Side-chain swaps in a minibinder against thiol peroxidase

Target, bacterial thiol peroxidase: MERKVTLFGNPFHLEGKEVKVGDRAPDFVVIDKELKETSLSDFRGKIKLISCTPSLDTPVCDLQARTFNQRASELPEDVVILNISMDLPFAIARFCASAGIDRVKVLSDHREASFGLNYGILIKELRLLARSIFVIDKNDIIRYIEIVPEITNHPDYERALQAVKELL

Starting binder: HESEAEAAARAERQEREVRRIAEERLRRARERGDEKAAQAIEFGFFIALRLVEEGQPDLVEPILAWLRSQ

All structures and effects described here are computational predictions, judged at the binding interface rather than measured.

Problem: Do the swaps F43S and L59F leave the starting binder's affinity intact?

Solution: No, predicted affinity drops sharply. Binder Phe43, on helix 2, originally touches target Leu7, Pro54, Thr58, Ile151 and Thr152, while binder Leu59, on helix 3, meets target Glu125. With both replaced, the binder cannot be placed reliably.

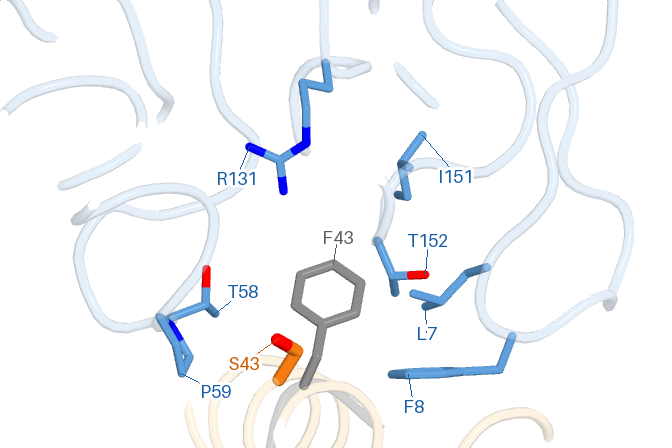
F43S near target Leu7, Thr58 and Ile151, with the old side chain gray, the new one orange and target residues blue. These views use one predicted model apiece and draw its polar contacts as dashes; the text follows the consensus of the predictions, so the two can differ.

Problem: Is binding preserved in the L59I and W66L variant?

Solution: No, predicted binding is reduced. Binder Ile59 adds target Phe12, but position 66 trades target Phe8 for Gly9. Despite gains elsewhere, losing that aromatic pairing and binder Arg50's hold on target Leu126 may tip the balance.

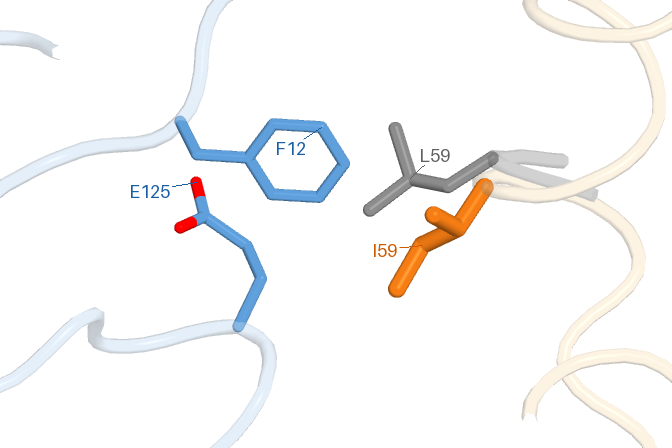
L59I beside target Phe12 and Glu125.

Problem: Does the F43D and F46L variant bind less or more avidly than the starting design?

Solution: Much less avidly, by prediction, and with no dependable pose. Binder Phe46 originally rests on target Ser55 and Thr58. The variant removes both rings and puts a charge at position 43, where burial is probably costly.

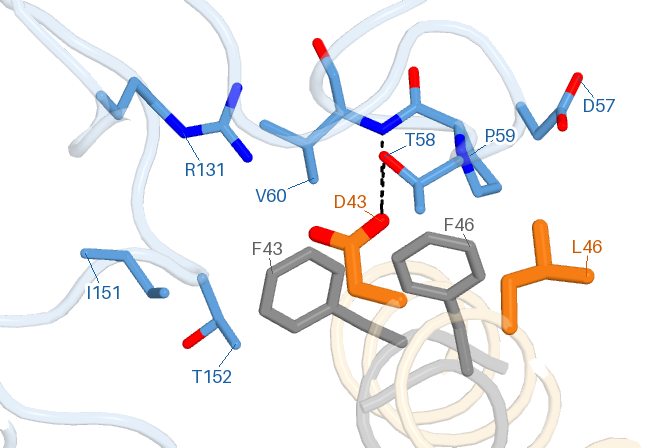
F43D and F46L near target Asp57, Thr58 and Ile151.

Problem: Does F43S alone leave affinity intact?

Solution: No, predicted affinity falls steeply. This swap suffices to leave the binder's placement uncertain, probably because small, polar serine cannot fill the space among target Leu7, Thr58 and Ile151.

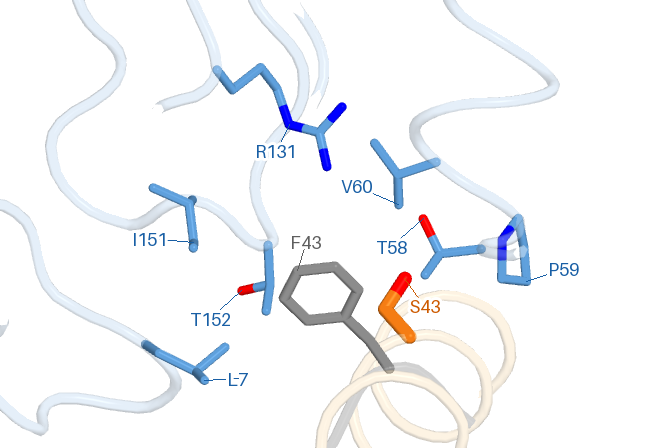
F43S among target Leu7, Thr58, Ile151 and Thr152.

Problem: Is binding preserved in the F46N variant?

Solution: No, modelled binding is reduced, and no clear docking emerges. The shorter, polar asparagine presumably cannot cover target Ser55 and Thr58 as the ring does.

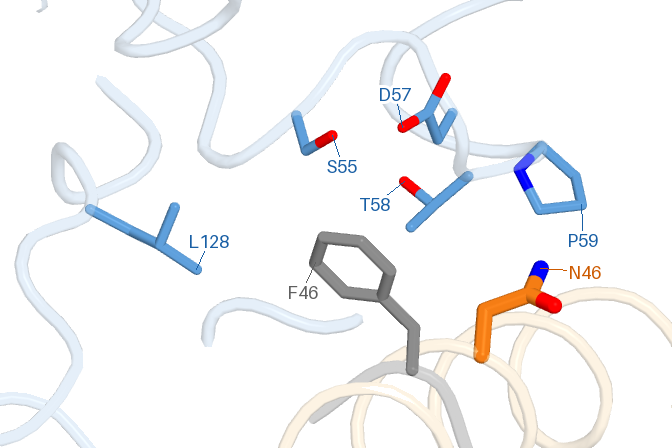
F46N near target Ser55, Thr58 and Leu128.

Problem: Does the F46M and I47V variant bind less or more avidly than the starting design?

Solution: Less avidly, the prediction says. Binder Ile47 originally lies against target Leu7 and Leu126. Both replacements remain hydrophobic, suggesting that shape matters too, but there is no trustworthy pose to show which swap is costly.

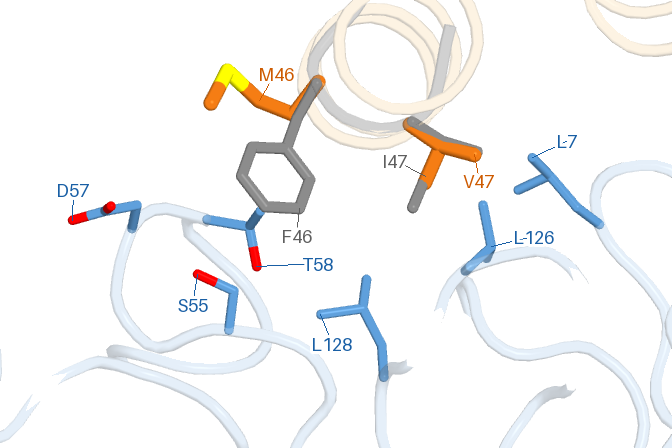
F46M and I47V near target Leu7, Thr58 and Leu126.

Problem: Does A40N leave affinity intact?

Solution: No, predicted affinity actually increases. On helix 2, binder Ala40 only grazes target Phe8, whereas the longer asparagine settles against the ring, which likely explains the gain. A40N is carried forward.

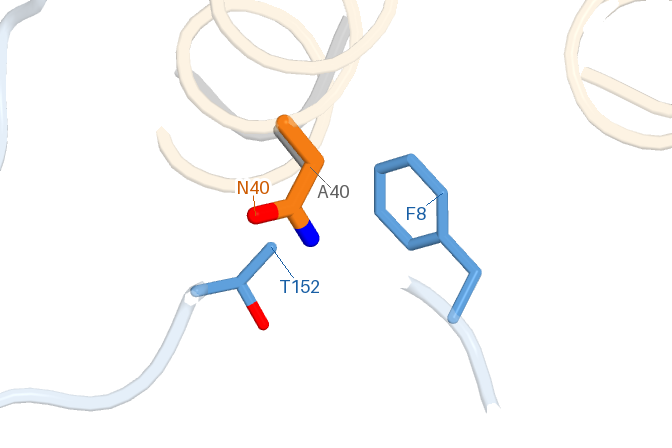
A40N beside target Phe8 and Thr152.

Problem: Is binding preserved when Q39E is added?

Solution: Yes, predicted binding is essentially preserved. The similarly shaped glutamine and glutamate both lean from helix 2 onto target Pro59, so the charge seems to matter little. The swap is not kept.

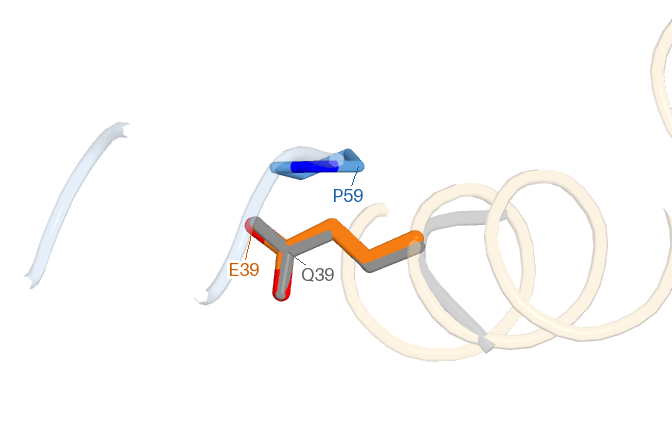
Q39E beside target Pro59.

Problem: Does the E42K and F43W variant bind less or more avidly than the best design so far?

Solution: Less avidly, as modelled. Binder Lys42 loses glutamate's contact with target Pro59, and the bulkier Trp43 exchanges target Leu7 for Phe8. Binder Ile63 also loses target Leu7. Either swap could be responsible.

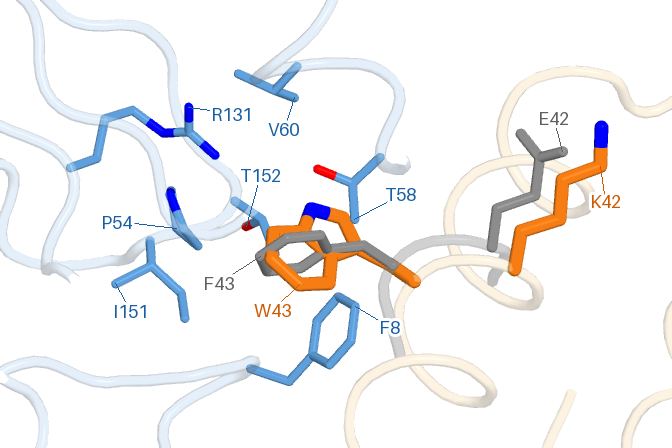
E42K and F43W with target Phe8, Thr58 and Ile151.

Problem: Do F43L and L51Y leave affinity intact?

Solution: No, predicted affinity drops greatly, and the binder finds no convincing seat. Binder Leu51, on helix 2, originally touches target Phe12 and Leu126. Tyrosine may crowd that spot, while leucine may underfill the space around position 43.

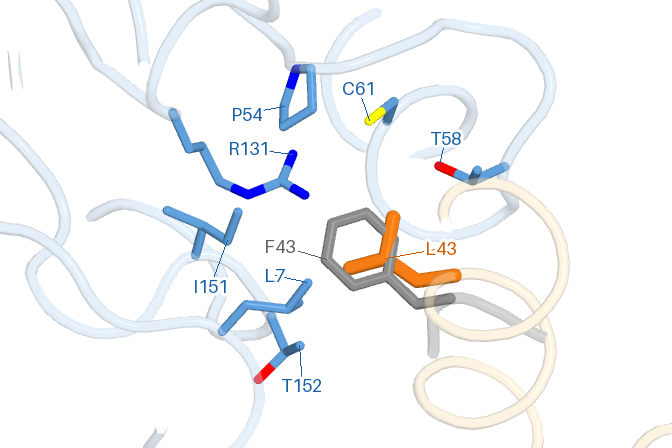
F43L among target Leu7, Pro54, Thr58 and Ile151.

Problem: Is binding preserved in the G44A and L51A variant?

Solution: Preserved and improved, by prediction. Binder Ala44, like glycine, only brushes target Phe8. Binder Ala51 draws back from target Leu126 and releases Phe12, which binder Leu59 picks up. Alanine may steady the helix at 44 or ease crowding at 51, though neither effect is isolated. Both swaps are kept.

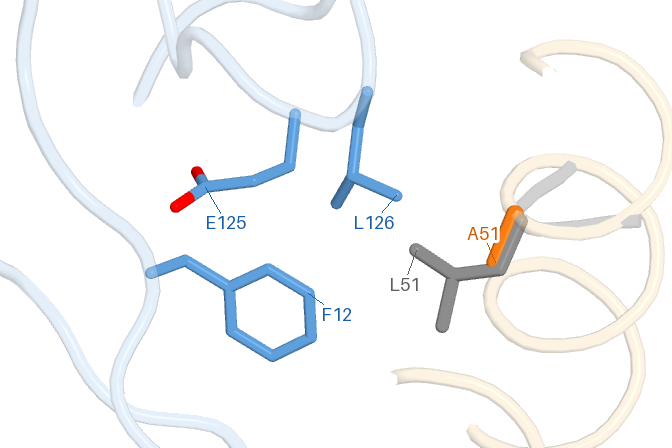
L51A near target Phe12, Glu125 and Leu126.

Problem: Does the F43Y variant bind less or more avidly than the best design so far?

Solution: Less avidly, in the model. Binder Tyr43 hydrogen-bonds to target Arg131 and the Ile151 backbone and reaches Val60, but leaves Leu7 and Pro54. The new bonds apparently do not repay the lost packing and the cost of burying a hydroxyl.

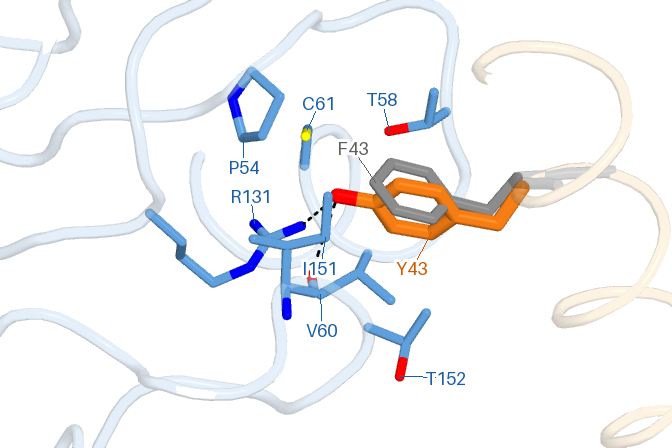
F43Y near target Val60, Arg131 and Ile151.

Problem: Does A51Q leave affinity intact?

Solution: No, computed affinity drops sharply. Glutamine reaches target Leu126, but binder Arg50 and Glu54 stop packing against that leucine, and binder Gln56 loses target Glu125. The longer side chain seems to displace its neighbours.

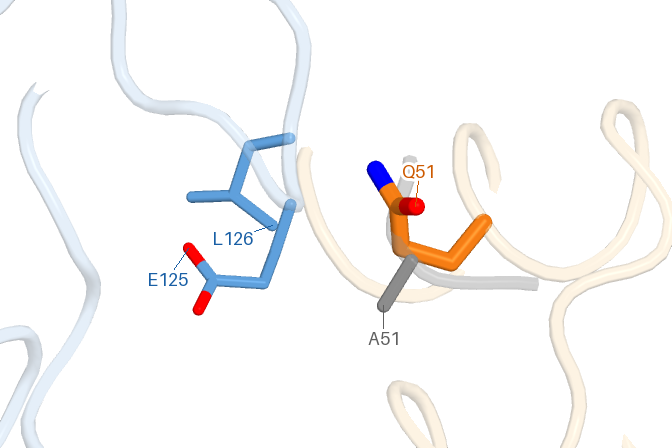
A51Q beside target Glu125 and Leu126.

Problem: Is binding preserved in the F46K and R50Y variant?

Solution: No, predicted binding is greatly reduced, with the pose unresolved. From helix 2, binder Arg50 normally hydrogen-bonds to the backbone of target Leu126 and Arg127 and lies along Leu126 and Leu128. Tyrosine probably cannot reproduce this, though losing the ring at 46 may also contribute.

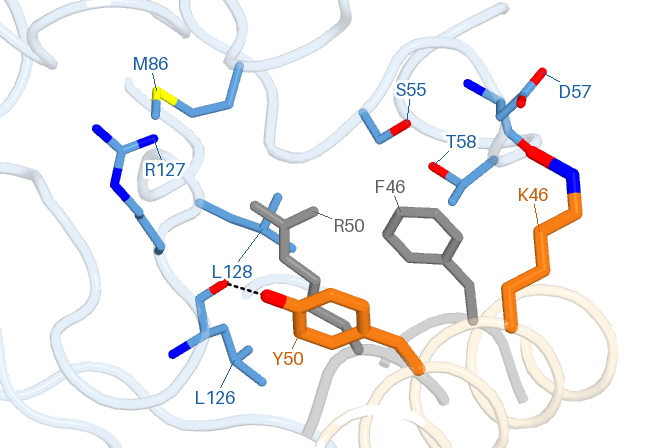
F46K and R50Y near target Thr58, Leu126, Arg127 and Leu128.

Problem: Does the F43M and I63Y variant bind less or more avidly than the best design so far?

Solution: Less avidly, by prediction. On helix 3, binder Tyr63 hydrogen-bonds to target Asn10 and the Leu7 backbone and touches Phe8 and Phe12. However, binder Met43 meets only target Phe8 and Thr58, and binder Ile47 loses target Leu126. The gains on helix 3 may come at helix 2's expense.

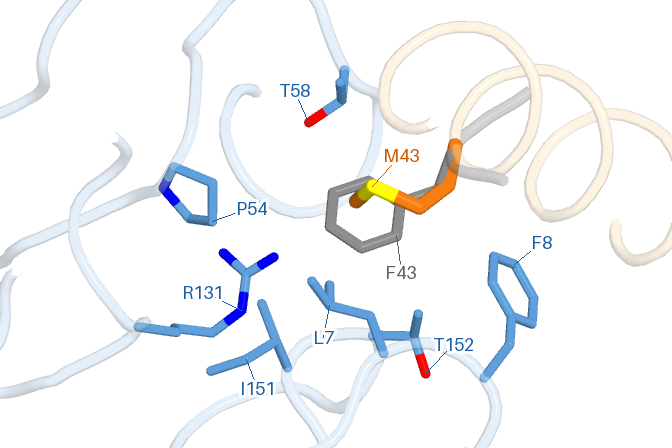
F43M with target Phe8, Thr58, Ile151 and Thr152.

Problem: Does F46H leave affinity intact?

Solution: No, predicted affinity drops. Binder His46 keeps target Thr58 but shifts from Ser55 to Asp57. A smaller, more polar ring appears to cover this loop less well.

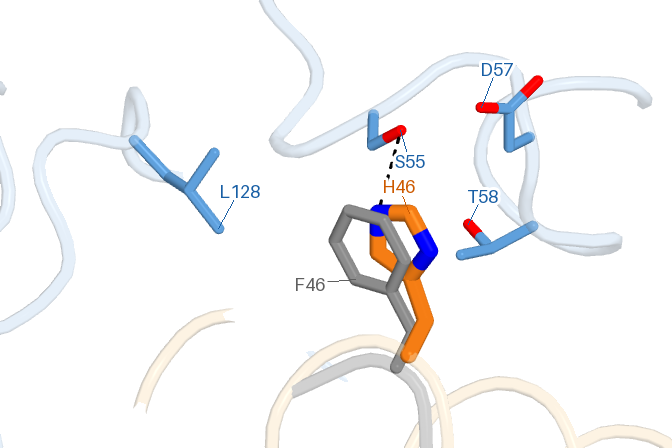
F46H near target Ser55, Asp57 and Thr58.

Problem: Is binding preserved in the F43M and F45R variant?

Solution: Preserved and improved, as computed. Here binder Met43 retains target Thr58, Ile151 and Thr152, and binder Ala44 closes onto target Phe8. Position 45 has no lasting target contact either way, so contacts do not explain any contribution from arginine. Flexible methionine may let the helix settle, but the gain belongs to the pair, and both are kept.

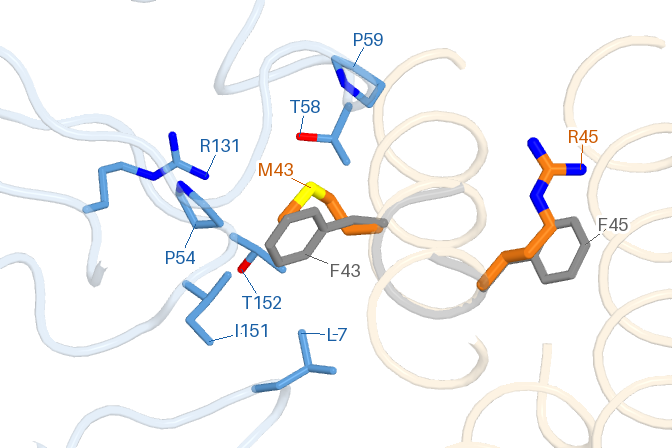
F43M and F45R with target Thr58, Ile151 and Thr152.

Problem: Does the P62A and I63M variant bind less or more avidly than the best design so far?

Solution: Less avidly, in the prediction. Binder position 62 skims target Asn10 before and after, while binder Met63 keeps target Leu7 and adds Phe8. These contacts do not explain the decline.

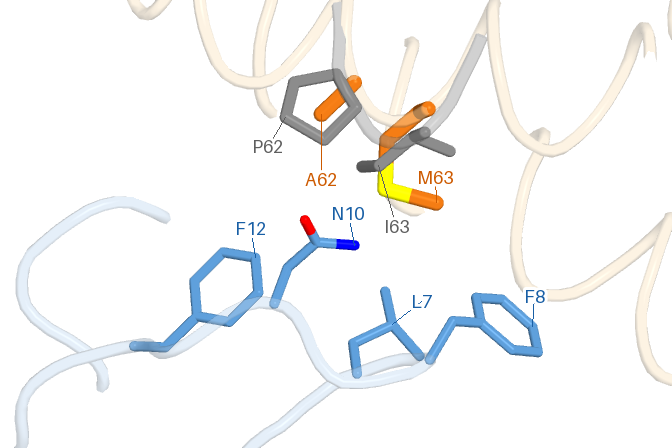
P62A and I63M near target Leu7, Phe8 and Asn10.

Problem: Do F46S and Q56R leave affinity intact?

Solution: No, predicted affinity falls steeply, and no reliable complex emerges. Before the swaps, binder Phe46 covers target Ser55, Thr58 and Leu128, and Gln56, in a binder loop, touches target Glu125. Losing the ring is a plausible cause, given the other swaps at 46, but Q56R may share the blame.

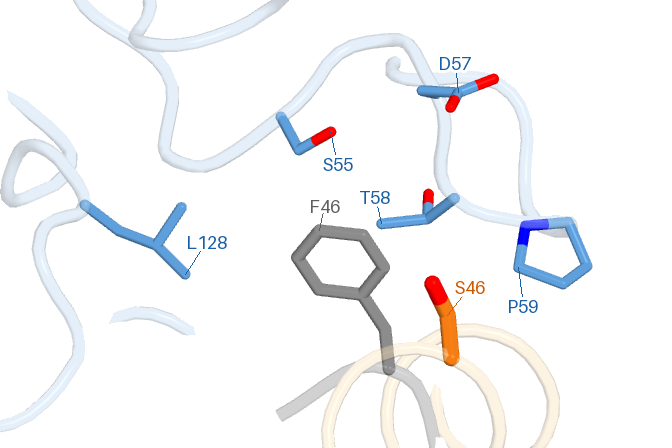
F46S near target Ser55, Thr58 and Leu128.

The best design overall carries A40N, F43M, G44A, F45R and L51A, and is predicted to bind far better than the start.

Final binder: HESEAEAAARAERQEREVRRIAEERLRRARERGDEKAAQNIEMARFIALRAVEEGQPDLVEPILAWLRSQ

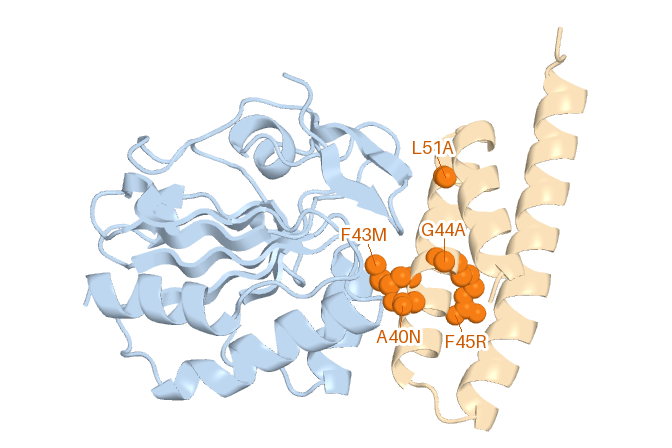
The final complex, with the target pale blue, the binder pale orange and side chains that differ from the start as orange spheres.

The predictions favor a hydrophobic centre on binder helix 2. Position 43 suits phenylalanine, or methionine in company with Arg45, against target Thr58, Ile151 and Thr152. Position 46 prefers phenylalanine to every replacement tried. Binder Ile47 bridges target Leu7 and Leu126, and binder Arg50 bonds to the target backbone, while on helix 3, Ile63 and Trp66 cover target Leu7 and Phe8. These residues look worth keeping, although they are changed only in paired swaps.

Around that centre, the predictions favor binder Asn40 and Ala44 beside target Phe8, together with a small alanine at 51, and they accept glutamine or glutamate at 39. They disfavor small polar residues or tyrosine at 43, polar residues at 46, glutamine at 51, and new hydrogen bonds gained at the expense of existing hydrophobic packing.